The starting design was a 63-residue minibinder with three helices, set against the His-Xaa-Ser system protein HxsD from Pseudomonadaceae (the target sequence may be one domain of it). Nothing was tested at the bench: the structures and all effects on binding came from computation.

Target sequence: MSWCFSLELDESLYPLSVVRRAAYAMAGDCSIQIDRAETKLILGISSVSPTADFTELQAKAQLLRTLNDFVLREVIRQETRGVHELLAKAALHGSGVS

Starting design: MSEEIKELLREVLRRIKGKMRRINEATGSNYPPTRQFEEFLEEFVKEGFISEEDAKEILREVL

Computed backbone of the complex, before any changes:
């Protein structure tokens, strides 16, 4: 059975780059079109094959899981940028390491 | 120095958790960052900045 649905995402929480990566990761299972409207990303998701066992509920669950995994990885990358360098400098300047 | 390093890591992880809470609320999700936090802290354990005990303590405090 063919299906389609949409998701509205806040771009401040789900950057376009992350959403594009998630859409690419899903391309074998569903078709995703991304539109931008103000501060929102509007995703249109549809089945690629009417005979597949991949349901709308499964697609939504997998898409949200994929989106949140990629977002979490990006948030960690951003928030931890330079932490190792900062700690290394602190250890060297403290000399108290030795 | 060890306590200063641990407090820096706590603050970073608390900030990430806060951002994930906002994201989870926006989509009605409850995606826990537990595995990613463990992996992040393990890097600092392997590099000698904190002990494994410190990493477990930090996880308990921020999760």
């Amino acid at each position: 059975m063919s299906w389609c649905f949409s998701l509205e995402l806040d771009e401040s929480l789900y950057p376009l780059s992350v959403v594009r990566r998630a859409a690419y990761a899903m391309a074998g299972d569903c078709s995703i079109q991304i539109d931008r409207a103000e501060t929102k990303l509007i995703l249109g998701i549809s089945s690629v094959s009417p005979t597949a066992d991949f349901t709308e509920l499964q697609a939504k669950a997998q898409l949200l899981r994929t989106l949140n995994d990629f977002v979490l990885r990006e948030v960690i990358r951003q928030e931890t940028r330079g932490v190792h360098e900062l700690l290394a400098k602190a250890a060297l300047h403290g000399s108290g390491v030795s | 120095m060890s306590e200063e390093i641990k407090e820096l890591l706590r603050e970073v992880l608390r900030r990430i958790k806060g951002k994930m809470r906002r994201i989870n609320e926006a989509t009605g999700s409850n995606y826990p960052p537990t595995r990613q936090f463990e992996e992040f802290l393990e890097e600092f354990v392997k590099e000698g900045f904190i002990s494994e005990e410190d990493a477990k303590e930090i996880l308990r405090e921020v999760l």

The binder's first two helices lay along a helical stretch of the target running from Leu64 to Ala88. At one end, the binder's Ile5, Leu8, Phe44 and Phe49 gathered around the target's Leu87. In the middle, its Ile16, Met20 and Phe40 covered the target's Leu72, Val75, Ile76 and Thr80, while its Arg15 and Lys19 formed salt bridges with Glu79. At the far end, its Thr27, Ser29 and Tyr31 hydrogen-bonded to the target's Tyr14, Asn68 and Asp69, respectively.

Each round made replacements in the binder and compared the result with the incumbent, the best design up to that point.

## Round 1: position 29

The first replacement was serine 29 to leucine, in the loop after the first helix, where serine hydrogen-bonded to the target's Asn68. Predicted binding was essentially unchanged, and the starting design stayed. Leucine gave up the hydrogen bond and packed against the target's Leu64, so a nonpolar contact may have roughly paid for a polar one.

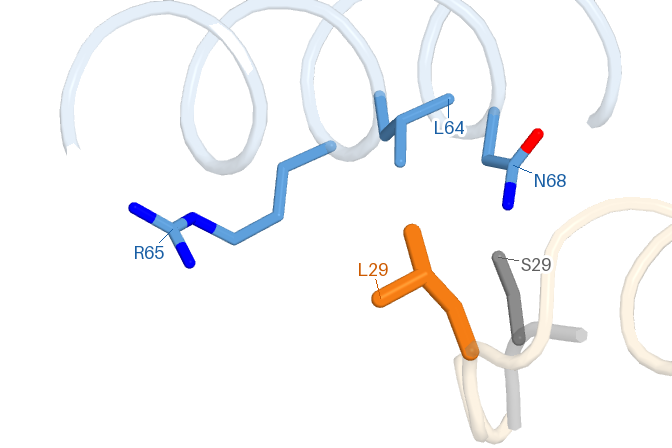
Serine 29 to leucine near Leu64, Arg65 and Asn68, with the old side chain gray, the new one orange and the target's residues blue. Only one of the repeated predictions is pictured each time, with dashes for its possible hydrogen bonds; the text follows the consensus of the predictions, so the two can differ.

## Round 2: positions 44 and 47

The second helix received phenylalanine 44 to leucine and glutamate 47 to alanine. Phe44 had touched the target's Val83, His84 and Leu87, and Glu47 had hydrogen-bonded to His84. The variant scored about level with the incumbent and was not kept. Leu44 retained only Leu87, and Ala47 made no lasting contact, suggesting that neither the aromatic ring nor that hydrogen bond was essential.

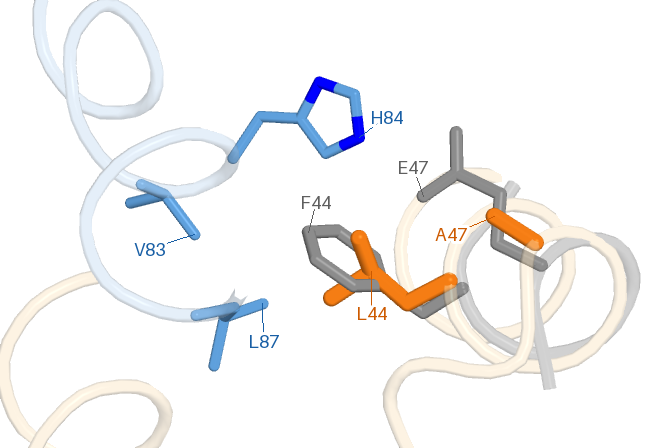
Phenylalanine 44 to leucine and glutamate 47 to alanine, with the target's Val83, His84 and Leu87.

## Round 3: positions 8, 31 and 47

This round combined leucine 8 to valine, tyrosine 31 to asparagine and glutamate 47 to aspartate. On the target, Leu8 had touched Leu87, Tyr31 had met Asn68 and Asp69, and Glu47 had bonded to His84. Predicted binding hardly moved, so the incumbent remained. Val8 shifted to the target's Leu86, Asn31 only grazed its former partners, and Asp47 lost steady contact. The original interactions were probably modest contributors.

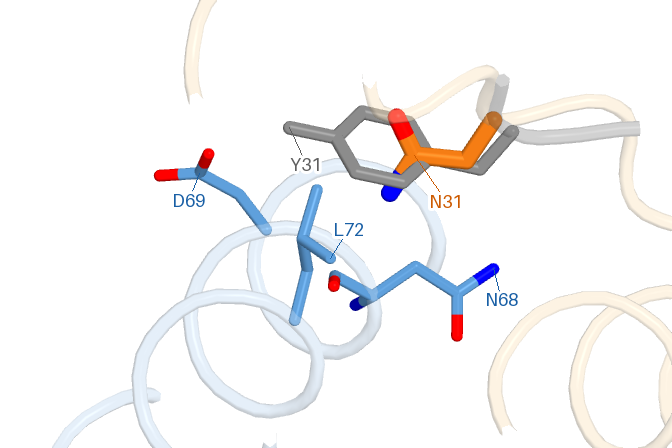
Tyrosine 31 to asparagine beside the target's Asn68, Asp69 and Leu72.

## Round 4: positions 31 and 36

Tyrosine 31 to glutamine was paired with glutamine 36 to isoleucine. Tyr31 had lain against the target's Asn68 and Asp69, and Gln36, in the second helix, against Leu72. Predicted binding was improved, and this design became the incumbent.

Gln31 now rested on the target's Arg65 and Asn68, and Ile36 on Leu72, Arg73 and Ile76, although the binder's Pro33 left Leu72. Isoleucine plausibly suited this largely nonpolar patch better than an amide did, but the two replacements could not be credited separately.

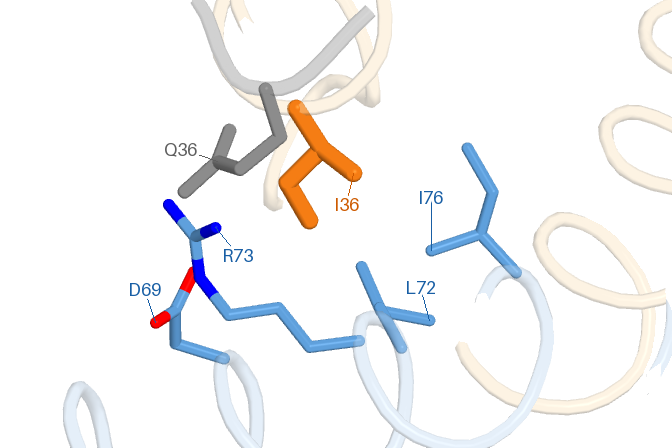
Glutamine 36 to isoleucine among the target's Asp69, Leu72, Arg73 and Ile76.

## Round 5: positions 19, 39 and 40

The replacements were lysine 19 to tyrosine, glutamate 39 to asparagine and phenylalanine 40 to proline. Lys19 had touched the target's Val75 and paired with Glu79, Glu39 had paired with Arg73, and Phe40 had covered Ile76 and Thr80. The variant was predicted to bind more weakly and was dropped.

Tyr19 hydrogen-bonded to the backbone of the target's Leu13 and packed against Leu13, Val71 and Val75. However, both salt bridges vanished and Pro40 scarcely reached the target. Proline also lacks the backbone NH that a helix needs, so several causes were possible.

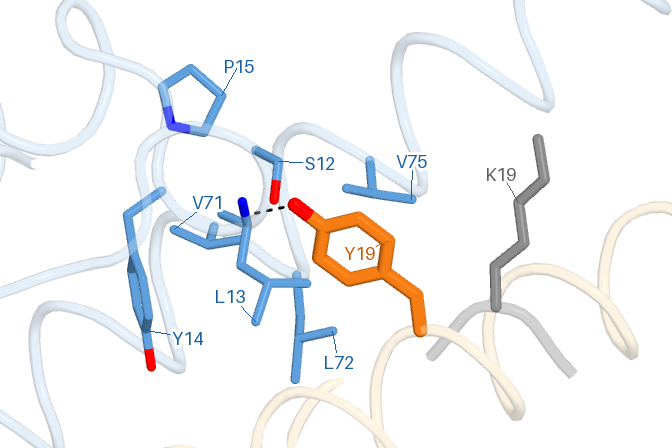
Lysine 19 to tyrosine near the target's Leu13, Val71, Leu72 and Val75.

## Round 6: positions 20 and 44

Methionine 20 to alanine, in the first helix, came with phenylalanine 44 to valine. Met20 had touched the target's Leu72, and Phe44 its Val83, His84 and Leu87. The pair scored far below the incumbent. Ala20 still met Leu72, while Val44 only brushed Leu87. Shrinking both side chains probably left the interface underfilled, though each one's share was unknown.

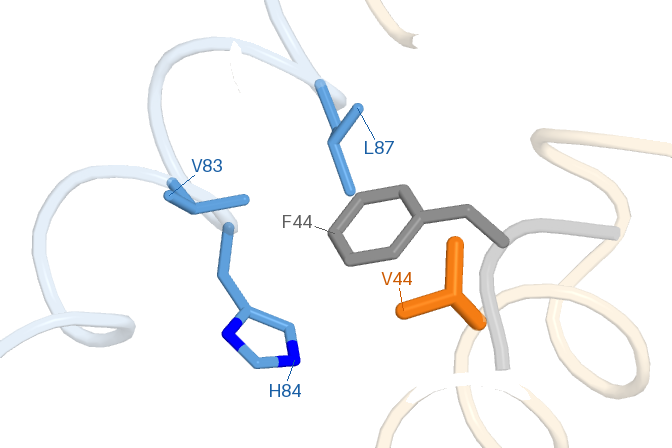
Phenylalanine 44 to valine opposite the target's Val83, His84 and Leu87.

## Round 7: position 20

Methionine 20 to phenylalanine was tried alone, at the contact with the target's Leu72. Predicted binding was reduced. The ring still touched Leu72, but the binder's Gln31 lost the target's Arg65 and Asn68. A rigid ring may have fitted less easily than methionine's flexible chain, disturbing the nearby loop.

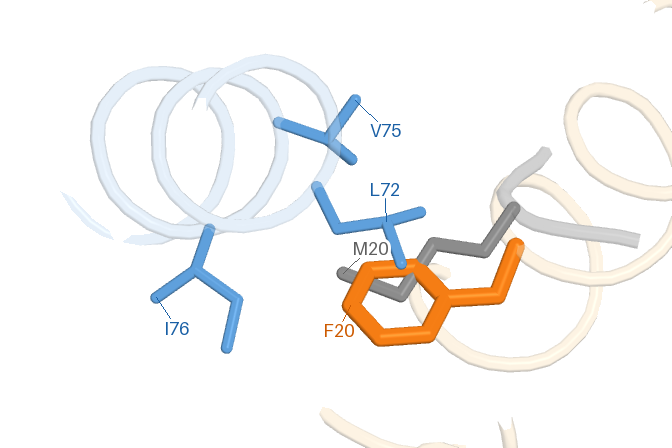
Methionine 20 to phenylalanine with the target's Leu72, Val75 and Ile76.

## Round 8: positions 16, 27 and 31

Isoleucine 16 to glutamine, threonine 27 to valine and glutamine 31 to histidine went in together. On the target, Ile16 had touched Ile76 and Glu79, Thr27 had touched Tyr14, and Gln31 had met Arg65 and Asn68. This combination scored below the incumbent.

Gln16 kept only Glu79, Val27 added Leu13, and His31 moved to Asp69 and Leu72, hydrogen-bonding to the aspartate. Placing a polar group beside the target's Ile76 was one plausible cost, though it was not isolated.

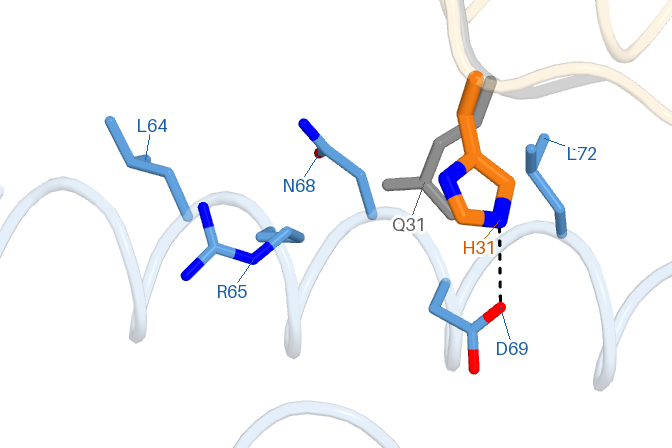
Glutamine 31 to histidine near the target's Arg65, Asn68, Asp69 and Leu72.

## Round 9: position 20

Next came methionine 20 to tyrosine, again facing the target's Leu72. The design was predicted to bind more weakly, and methionine stayed. Tyr20 kept Leu72, while the binder's Gln31 lost the target's Asn68. As with phenylalanine, the ring's shape was a likely difficulty, and a hydroxyl did not rescue it.

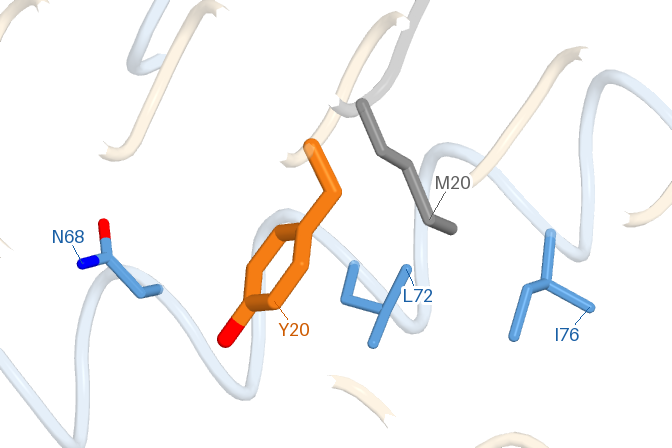
Methionine 20 to tyrosine with the target's Asn68, Leu72 and Ile76.

## Round 10: position 49

Phenylalanine 49 to lysine altered the loop after the second helix, where the ring lay against the target's Leu87. Predicted binding fell, and the replacement was discarded. Lysine still reached Leu87, so the contacts alone did not explain the loss. A thin, charged side chain presumably covered the leucine less well than a broad nonpolar ring.

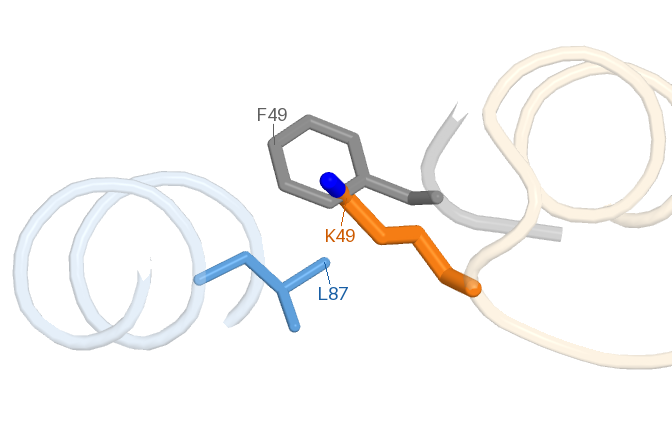
Phenylalanine 49 to lysine beside the target's Leu87.

## Round 11: positions 12, 16 and 44

This round joined valine 12 to isoleucine, isoleucine 16 to valine and phenylalanine 44 to leucine. Val12 had only skimmed the target's Glu79, Thr80 and Val83. Ile16 had touched Ile76 and Glu79, and Phe44 had covered Val83, His84 and Leu87. The variant scored above the incumbent and took its place.

Ile12 packed against Glu79, Val16 added Val75, and Leu44 held His84 and Leu87. Lengthening one side chain and shortening its neighbor a turn away may have seated the first helix better. Leu44 had shown no benefit in round 2, although its companions differed there.

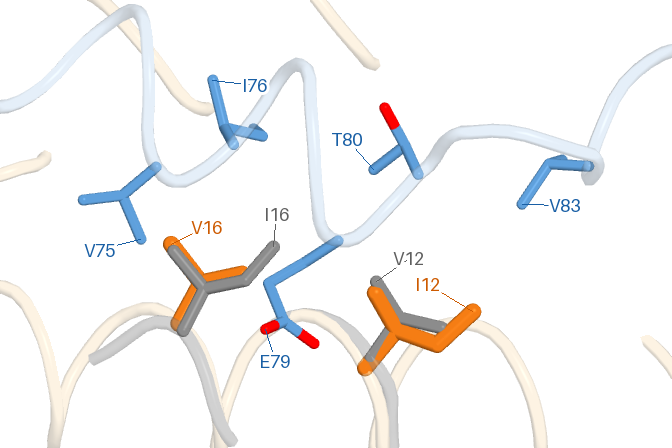
Isoleucine 16 to valine and valine 12 to isoleucine along the target's Val75, Ile76, Glu79, Thr80 and Val83.

## Round 12: position 20

Methionine 20 to phenylalanine was repeated in the new incumbent, where methionine still touched the target's Leu72. Once more, predicted binding was reduced. Phe20 kept that contact, but the binder's Ile23 lost Leu72 and its Ala26 lost the target's Leu13. Evidently the repacked helix had not made the ring a good fit.

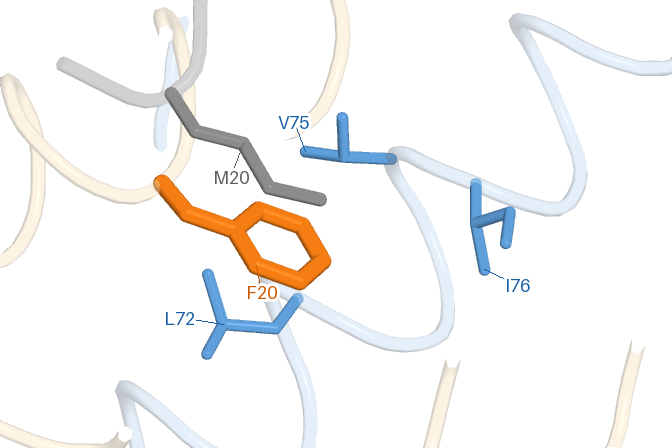
Methionine 20 to phenylalanine against the target's Leu72, Val75 and Ile76.

## Round 13: position 29

Serine 29 to glutamine changed the loop residue resting on the target's Asn68. This design was predicted to bind more tightly and became the incumbent.

Gln29 hydrogen-bonded to the target's Tyr14 and Asn68 while packing against Leu64. Its length and amide apparently combined the packing that leucine had offered with polar bonds that leucine could not make. Elsewhere, the binder's Leu8, Ile12 and Val16 gained the target's Val83, Thr80 and Leu72, respectively, and its Lys19 lost the salt bridge to Glu79.

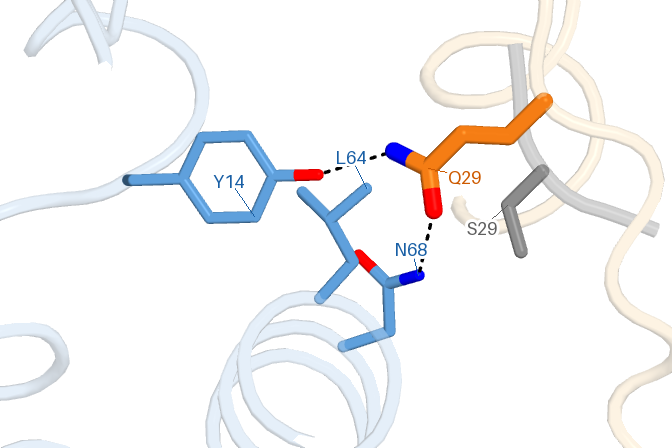
Serine 29 to glutamine with the target's Tyr14, Leu64 and Asn68.

## Round 14: position 27

Threonine 27 to serine removed a methyl group at the end of the first helix, where threonine only lightly touched the target's Leu13 and Tyr14. Predicted binding was sharply reduced. Ser27 gained a hydrogen bond to the target's Asn68, yet the new contacts of the binder's Leu8, Ile12 and Val16 disappeared. Threonine may have helped position the helix, although its slight direct contact did not explain so large an effect.

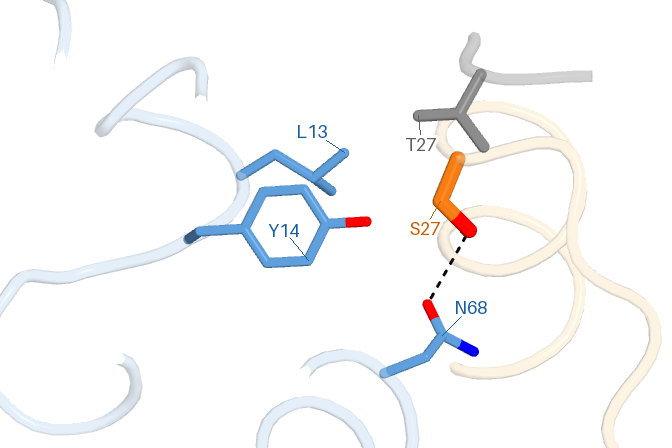
Threonine 27 to serine near the target's Leu13, Tyr14 and Asn68.

## Round 15: positions 20, 29 and 56

Methionine 20 to phenylalanine was combined with glutamine 29 to threonine and lysine 56 to glutamate. Met20 had touched the target's Asn68 and Leu72, and Gln29 its Tyr14, Leu64 and Asn68. Lys56, in the third helix, had no steady target contact. The result scored far below the incumbent.

Phe20 kept its partners and Glu56 stayed clear of the target, while the shorter Thr29 lost the bond to Tyr14. That loss may have added to the cost already seen for phenylalanine.

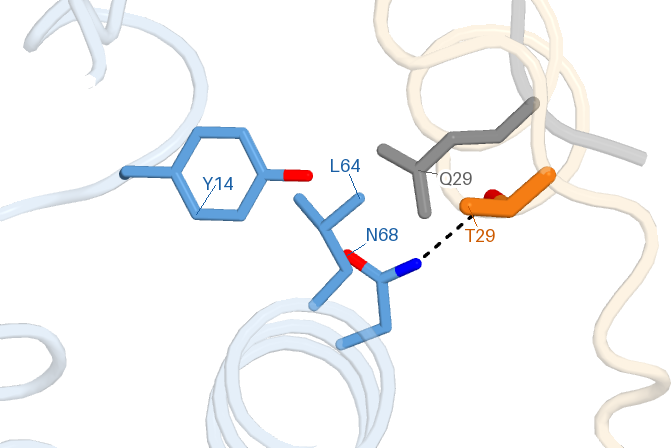
Glutamine 29 to threonine beside the target's Tyr14, Leu64 and Asn68.

## Round 16: position 20

Methionine 20 to tryptophan put the largest side chain at the contact with the target's Asn68 and Leu72. The variant was predicted to bind much more weakly. Trp20 touched both, but the binder's Ile12, Val16 and Lys19 lost the target's Thr80, Leu72 and Val71, respectively. The bulky ring probably displaced the first helix.

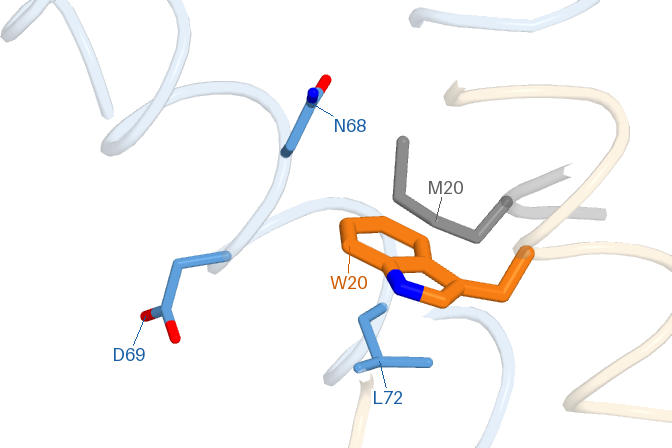
Methionine 20 to tryptophan with the target's Asn68, Asp69 and Leu72.

## Round 17: positions 20, 35 and 39

The replacements were methionine 20 to leucine, arginine 35 to tyrosine and glutamate 39 to valine. Met20 had touched the target's Asn68 and Leu72. Arg35 had formed a salt bridge with Asp69 while lying against the like-charged Arg65, and Glu39 had paired with Arg73. Predicted binding dropped steeply, and the incumbent stood.

Leu20 kept only Leu72, and neither Tyr35 nor Val39 held on to the target. The lost salt bridges, leucine's branched shape, or both could have been responsible.

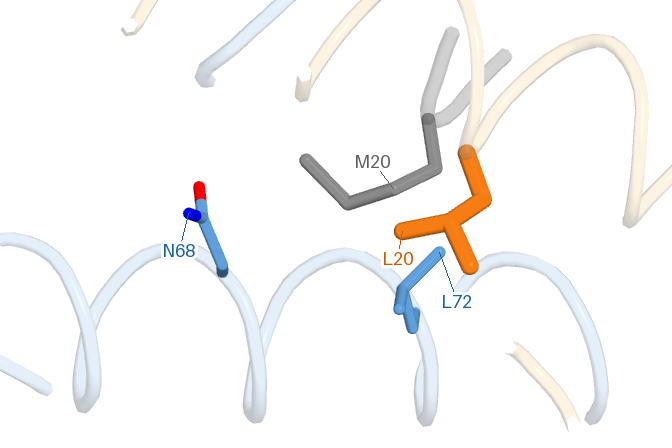
Methionine 20 to leucine near the target's Asn68 and Leu72.

## What the target wants

The best design came from round 13 and carried Ile12, Val16, Gln29, Gln31, Ile36 and Leu44. It scored far above the start, with a confidently predicted interface.

Final design: MSEEIKELLREILRRVKGKMRRINEATGQNQPPTRIFEEFLEELVKEGFISEEDAKEILREVL

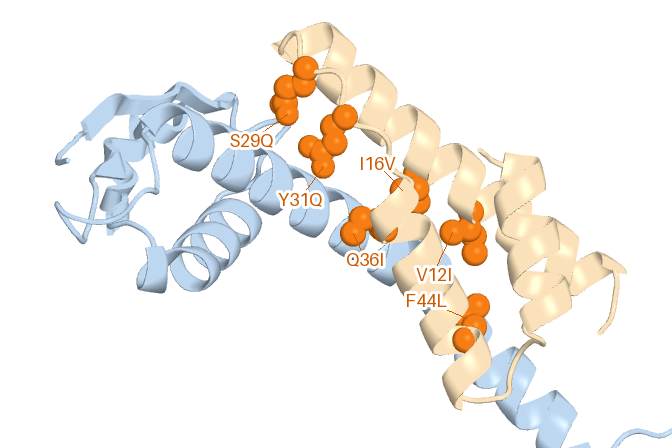
The final complex, with the target pale blue, the binder pale orange and the side chains that differ from the start as orange spheres.

The predictions favored closely fitted nonpolar side chains along the target's strip from Leu72 to Leu87: binder Ile12, Val16, Met20, Ile36 and Phe40, with Phe49 over Leu87. Position 44 accepted leucine or phenylalanine. At position 20, flexible methionine was preferred to every aromatic residue tried, while alanine and leucine lost only in combination with other replacements.

At the polar end, the predictions favored binder Gln29, long enough to link the target's Tyr14 and Asn68, with Thr27 and Gln31 nearby. They also supported keeping binder Arg35 and Glu39 opposite the target's Asp69 and Arg73, though neither was tested alone.

The choices to avoid, by these predictions, were rings at binder position 20, serine at 27 and lysine at 49. Glutamine at 16, proline at 40 and valine at 44 were also suspect, on the weaker evidence of combined replacements.